User: The target is a PHP domain-containing protein from Archaea.

Target sequence: MPNSNSRGRIYDLHIHLDTHSPVRFSPSDYYVTLLELGIATAGFVMHDATPACEPLEGIAAYFGIERTIPRTGARHMKADYSLAHATCGHDLADLVGNMVRERIDILAHPFAPGVLCSDWDYLLDMMSEHTIAIEYNASYGGPAWLYEQAESQGVQITFGSDAHSPDQLSIDIPPFITPLSELPFVARRV

Starting minibinder: MEYEFKNEEERERFKQELAEAIFKALKARGGNDEDLRLKAEKYVEELSPRELRLAAYLIEKKRRQQ

Modelled complex:
Amino acid sequence: MPNSNSRGRIYDLHIHLDTHSPVRFSPSDYYVTLLELGIATAGFVMHDATPACEPLEGIAAYFGIERTIPRTGARHMKADYSLAHATCGHDLADLVGNMVRERIDILAHPFAPGVLCSDWDYLLDMMSEHTIAIEYNASYGGPAWLYEQAESQGVQITFGSDAHSPDQLSIDIPPFITPLSELPFVARRV
Amino acid sequence: MEYEFKNEEERERFKQELAEAIFKALKARGGNDEDLRLKAEKYVEELSPRELRLAAYLIEKKRRQQ
Repeated sequence: MPNSNSRGRIYDLHIHLDTHSPVRFSPSDYYVTLLELGIATAGFVMHDATPACEPLEGIAAYFGIERTIPRTGARHMKADYSLAHATCGHDLADLVGNMVRERIDILAHPFAPGVLCSDWDYLLDMMSEHTIAIEYNASYGGPAWLYEQAESQGVQITFGSDAHSPDQLSIDIPPFITPLSELPFVARRV
Repeated sequence: MEYEFKNEEERERFKQELAEAIFKALKARGGNDEDLRLKAEKYVEELSPRELRLAAYLIEKKRRQQ
């Protein structure tokens, strides 16, 4: 049975080339696993830096940035797309407000431990108004009600594994994931 | 993620197997057989020793999970 994006190709827009250790991975390190899993579009990212472009035969590769915001040193980064890193202590209303100002495409893992949101209805309306996608993150998961509500309010939902090594790639993709062709930053690149 | 080849013969056999696996995966996505085979072979030939060991590790890990 094909997944929710069966009419479109399988994608993963959150694949790390950096880690919290000295070990780093290149797009080539992920390549064989991407092919074996049937992933057609791969978005490679680093924390607060954009990876160098590297073509992969048979894979549409995007090179993005996972940003820590607000932050002084991040203002001049070129990338195909961007995510805002949501982490313990963040208030999502404040974070999304900063995303609007800095034109960031995707709110990463909004259900990560310690992330705070007092009003999801307001947050999702703001994201819809400003064309900010919400991520379903395979590493952190998230409740179905959040993504159902996001759909109902017109918020696009991206998929990301948050892989930090090739063996962490996942194709356990929920049915509510927005097809790649409908994401605005994909049209911007093409 | 550690893998060591026993000898050069094992390493070369793995390179041939890997190129075939990549070719089959690329063929499933469409394209000219001879062109895709050359691309798969070139990709494997250009892998560093580290990259080749990583590929071997990942394939062995997958086999053990089956």

Advisor: Every structure and binding outcome discussed here is computed rather than measured.

User: In the first trial, does I to F at binder position 22 make a weaker or stronger partner?

Advisor: Weaker, the prediction suggests. I22, in helix 1, rests against the target's V32 and L35. With phenylalanine, no reliable pose emerges, perhaps because the ring is too bulky for this hydrophobic spot.

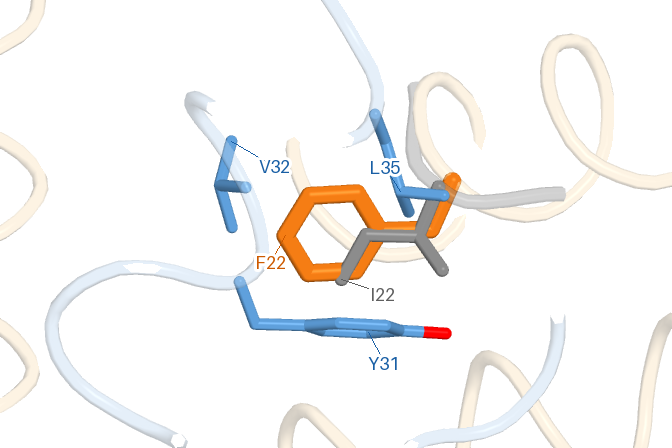
I to F at position 22, overlaid on the earlier pose, with the old side chain gray, the new one orange and target Y31, V32 and L35 blue. These views use one predicted model apiece and draw its polar contacts as dashes; the text counts only contacts that most of the models share.

User: How does A to T at position 21 affect the bound state?

Advisor: It is predicted to be stabilised. This helix 1 alanine has no consistent contact, whereas the larger threonine reaches the target's E36. Binder R29 also gains a hydrogen bond to the backbone of target L35. This variant becomes the running best.

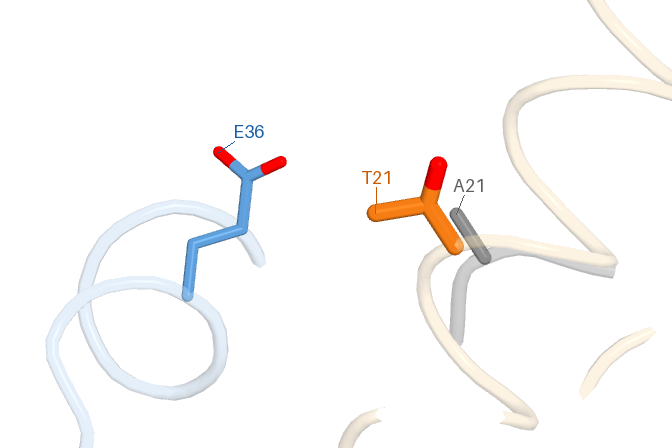
A to T at position 21, with target E36.

User: What is the expected outcome of Y to F at position 43?

Advisor: Probably much diminished binding. Y43, in helix 2, hydrogen-bonds to the backbone of target S28 and leans on Y31. Phenylalanine lacks the hydroxyl and ends up elsewhere, against target C88 and P113, so that bond may help position this design.

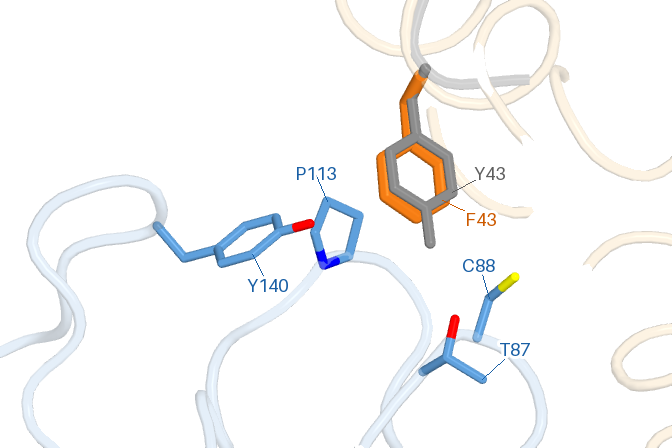
Y to F at position 43, with the old binder overlaid on the new pose near target C88 and P113.

User: Would R to H at position 29 tighten or loosen the grip?

Advisor: Loosen it greatly, by prediction. R29, in helix 1, lies against target L35 and hydrogen-bonds to the backbone of L35, I39 and G58. Histidine is probably too short to span those groups, and the variant has no dependable pose.

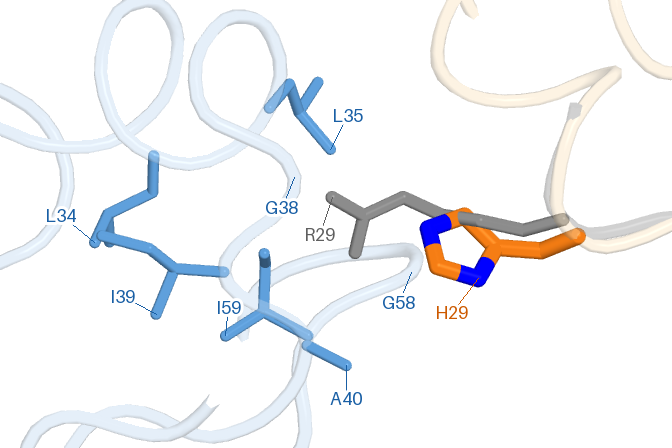
R to H at position 29, with target L35, I39 and G58.

User: Does R to V at position 50 give a stronger binder than the running best, or a weaker one?

Advisor: A weaker one, as modelled. R50, in helix 3, forms a salt bridge with target D29. Valine, small and uncharged, finds no lasting contact, and the binder sits differently.

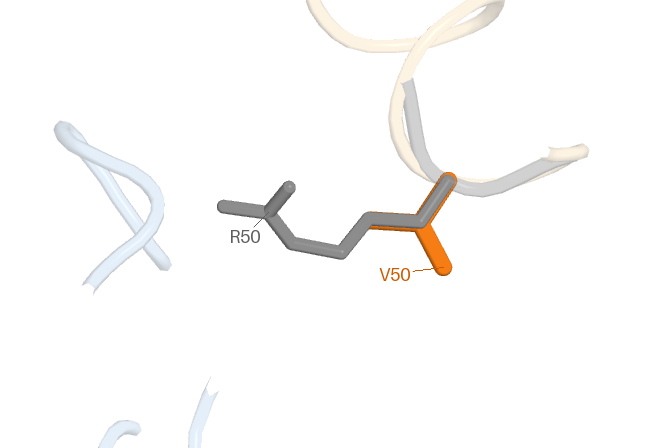
R to V at position 50, with the old binder overlaid on the new pose.

User: Would you keep or drop L to F at position 58?

Advisor: Drop it; predicted binding suffers badly. L58, in helix 3, nestles against target P166 and D167. Phenylalanine adds F25 and S165, but binder L54 loses target F25 and D29, and binder R29 loses its bond to L35. The ring may displace its neighbours.

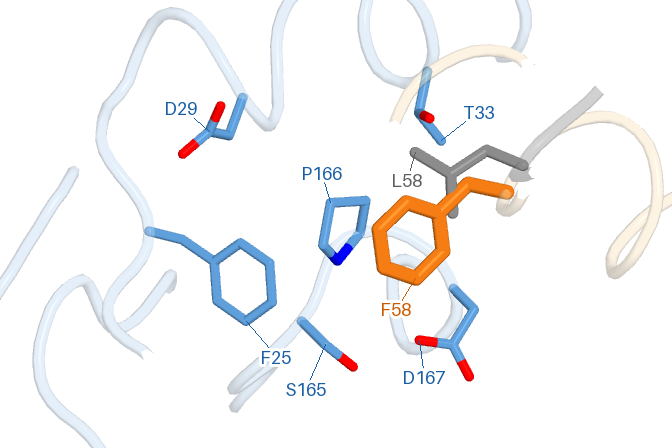
L to F at position 58, with target F25, S165, P166 and D167.

User: Does R to I at position 50 make a weaker or stronger partner?

Advisor: Weaker, it appears from the model. The salt bridge to target D29 goes, and isoleucine merely grazes target T68 in a changed pose. A larger hydrophobic group seems no replacement for that charge pair.

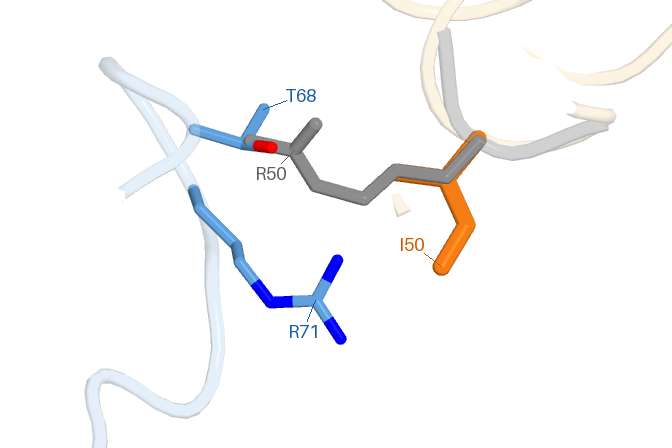
R to I at position 50, with the old binder overlaid on the new pose near target T68 and R71.

User: What does L to Q at position 26 do to the bound state?

Advisor: It is computed to be destabilised. L26, in helix 1, fits against target L35 and E57. Glutamine holds no steady contact and the pose shifts, suggesting that this spot needs a nonpolar side chain.

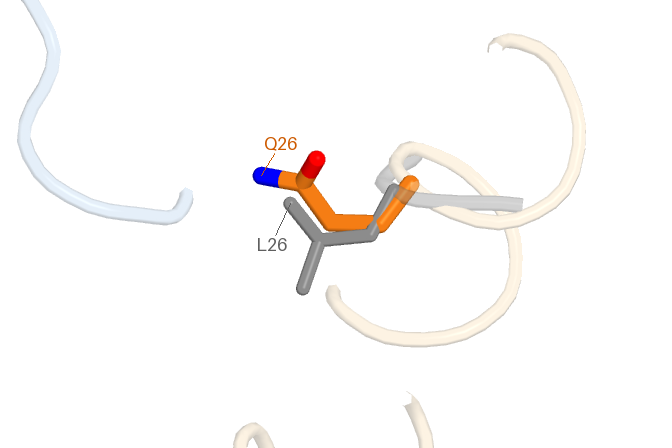
L to Q at position 26, with the old binder overlaid on the new pose.

User: What should we expect from R to K at position 50?

Advisor: Probably sharply diminished binding. Lysine keeps the charge but pairs with target D48 instead of D29, in a different pose. Arginine's reach and broad guanidinium group may matter as well as its charge.

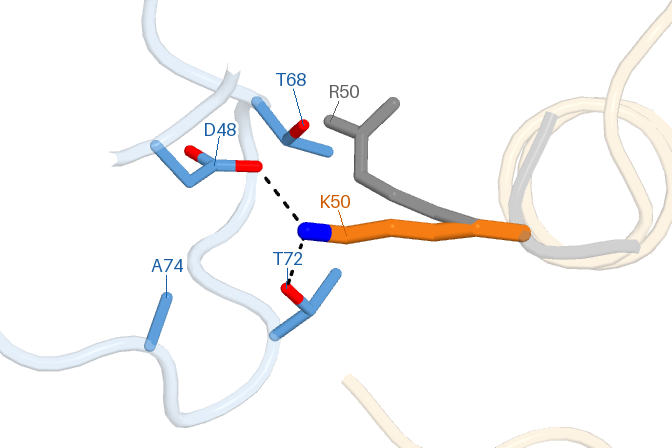
R to K at position 50, with the old binder overlaid on the new pose near target D48 and T68.

User: Would T to E at position 21 tighten or loosen the grip?

Advisor: Loosen it, the model says. Threonine's contact with target E36 disappears, glutamate finds no stable partner, and the pose changes. Repulsion from E36 is a plausible cause.

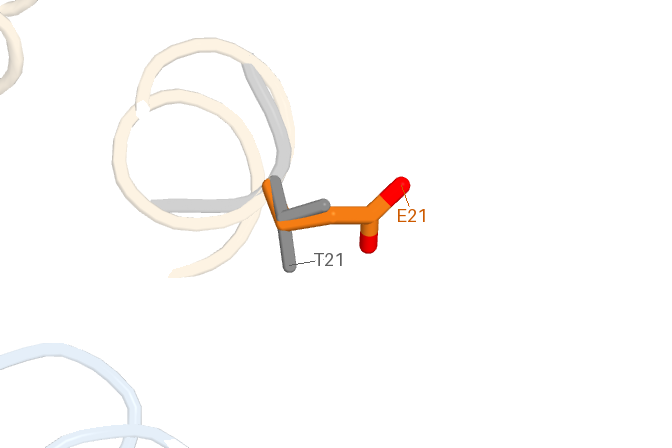
T to E at position 21, with the old binder overlaid on the new pose.

User: Is E to Q at position 51 stronger or weaker than the running best?

Advisor: Stronger, by prediction. E51, in helix 3, puts a negative charge near target D29. Glutamine only brushes target S26, S28 and D29, so the benefit probably comes from removing repulsion while keeping the shape. It joins T21 in the running best.

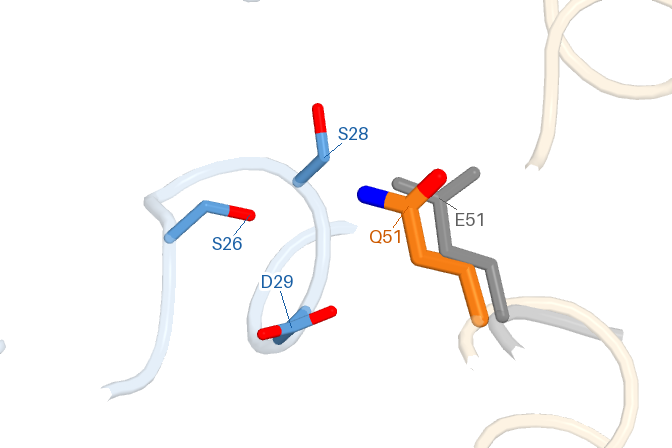
E to Q at position 51, with target S26, S28 and D29.

User: Would you keep or drop L to Y at position 58?

Advisor: Drop it; modelled binding suffers greatly. Like phenylalanine, tyrosine adds target F25 and S165 to leucine's P166 and D167. Binder I59 also gains target V32, and binder K62 gains L37 and D167. These added contacts don't explain the decline, though both rings tried here fare poorly.

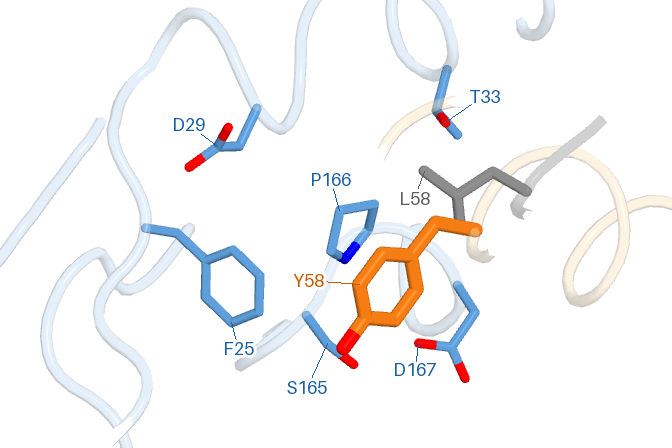
L to Y at position 58, with target F25, S165, P166 and D167.

User: Does K to E at position 62 make a weaker or stronger partner?

Advisor: Weaker, the prediction indicates. K62, in helix 3, only skims target E36 in the running best. Glutamate puts a like charge beside that residue, which probably costs more than losing the light contact.

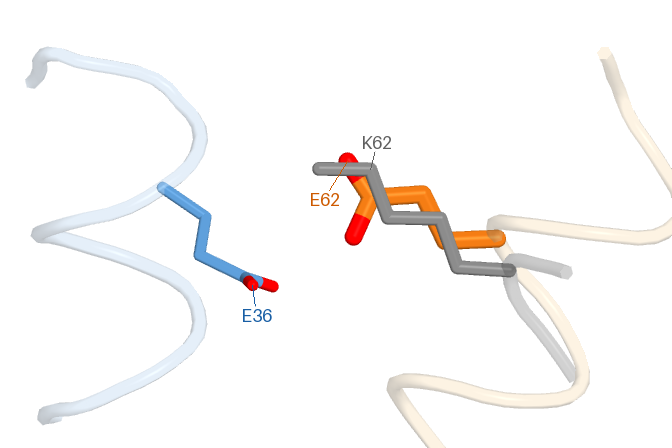
K to E at position 62, with target E36.

User: How does Q to N at position 51 affect the bound state?

Advisor: It is predicted to be severely destabilised. Glutamine lightly touches target S26, S28 and D29, while the shorter asparagine yields no trustworthy pose. Neutrality alone seems insufficient; length or asparagine's poorer fit in helices may matter.

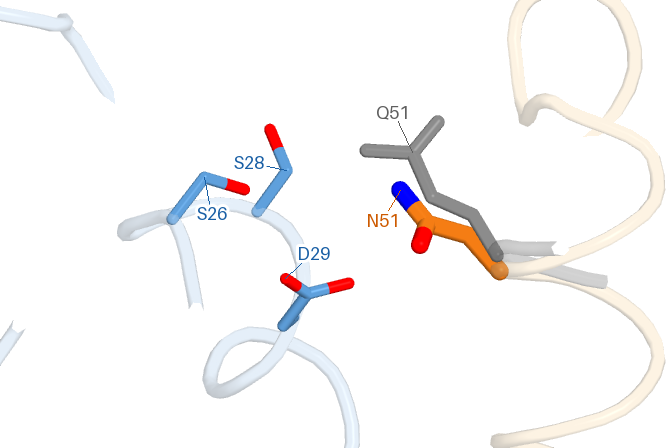
Q to N at position 51, with target S26, S28 and D29.

User: What is the expected outcome of Y to R at position 43?

Advisor: Probably diminished binding. Arginine still touches target Y31 and hydrogen-bonds to S28, and it adds a salt bridge to E54 and a bond to the P55 backbone. The contacts don't account for the loss, but a flexible chain may sit less well here than a ring.

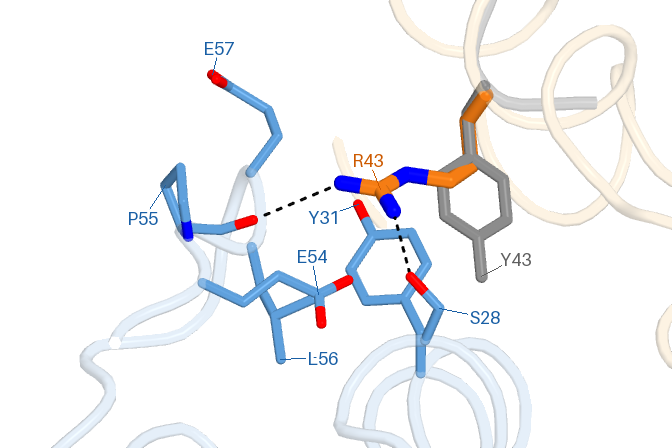
Y to R at position 43, with target S28, Y31, E54 and P55.

User: Would Y to V at position 43 tighten or loosen the grip?

Advisor: Loosen it, as computed. Valine keeps target Y31 but loses the bond to S28, and binder I22 leaves target V32. Binder R29 gains contact with target A40, and binder Q51 bonds to D29, yet valine may be too small to fill the space.

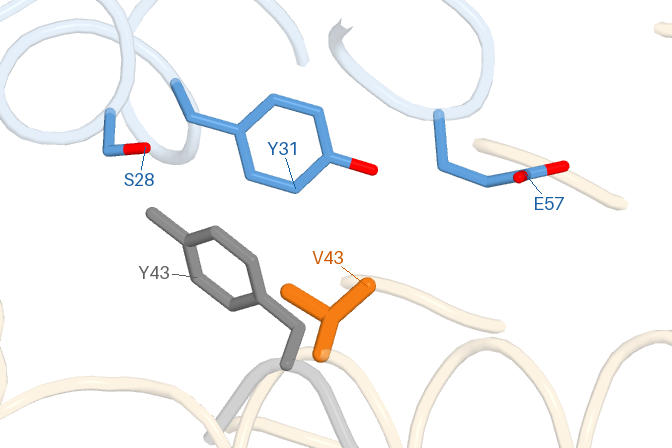
Y to V at position 43, with target S28, Y31 and E57.

User: With Q51 now present, is Y to F at position 43 stronger or weaker than the running best?

Advisor: Stronger, by prediction, and it is carried forward. Phenylalanine gives up the backbone bond but lies against target S28 and Y31, while binder Q51 gains hydrogen bonds to target S26 and D29. The same substitution fared far worse alongside E51, so Q51 may supply anchoring that makes the hydroxyl dispensable.

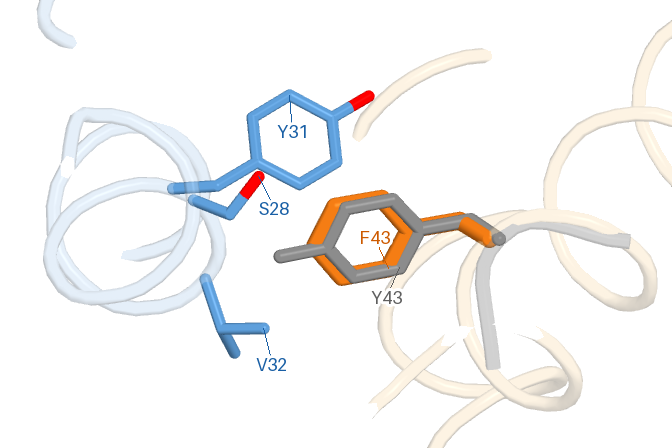
Y to F at position 43, with target S28, Y31 and V32.

User: Which design is best overall?

Advisor: The one combining A to T at position 21, E to Q at position 51 and Y to F at position 43. Its predicted binding is far better than the start's, with a confidently modelled interface.

Final sequence: MEYEFKNEEERERFKQELAETIFKALKARGGNDEDLRLKAEKFVEELSPRQLRLAAYLIEKKRRQQ

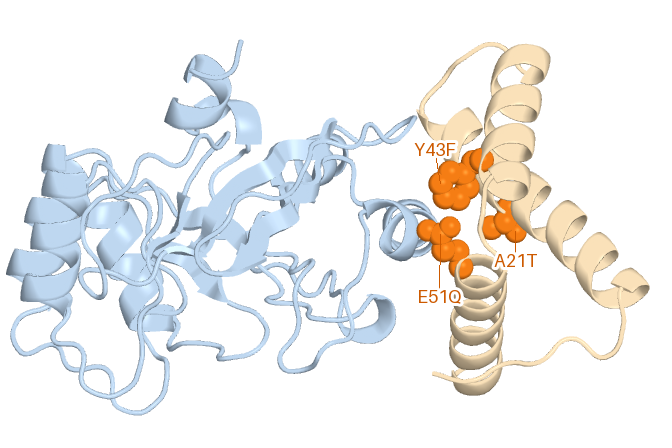
The final complex, with the target pale blue, the binder pale orange and the changed side chains as orange spheres.

User: What does this target want from a binder?

Advisor: The predictions favor nonpolar side chains at binder positions 18, 22, 25 and 26, covering target V32 and L35, and leucines at 54 and 58 against target F25 and P166. Binder R29 ties into the target's backbone, while binder K39, R50 and K61 pair with target E57, D29 and D167 respectively. Threonine suits position 21, glutamine suits 51, and an aromatic ring suits 43, with phenylalanine preferred only once Q51 is present.

They disfavor negative charges near target D29 or E36, rings at 22 or 58, glutamine at 26, and shorter replacements for R29, R50 or Q51, even chemically similar ones.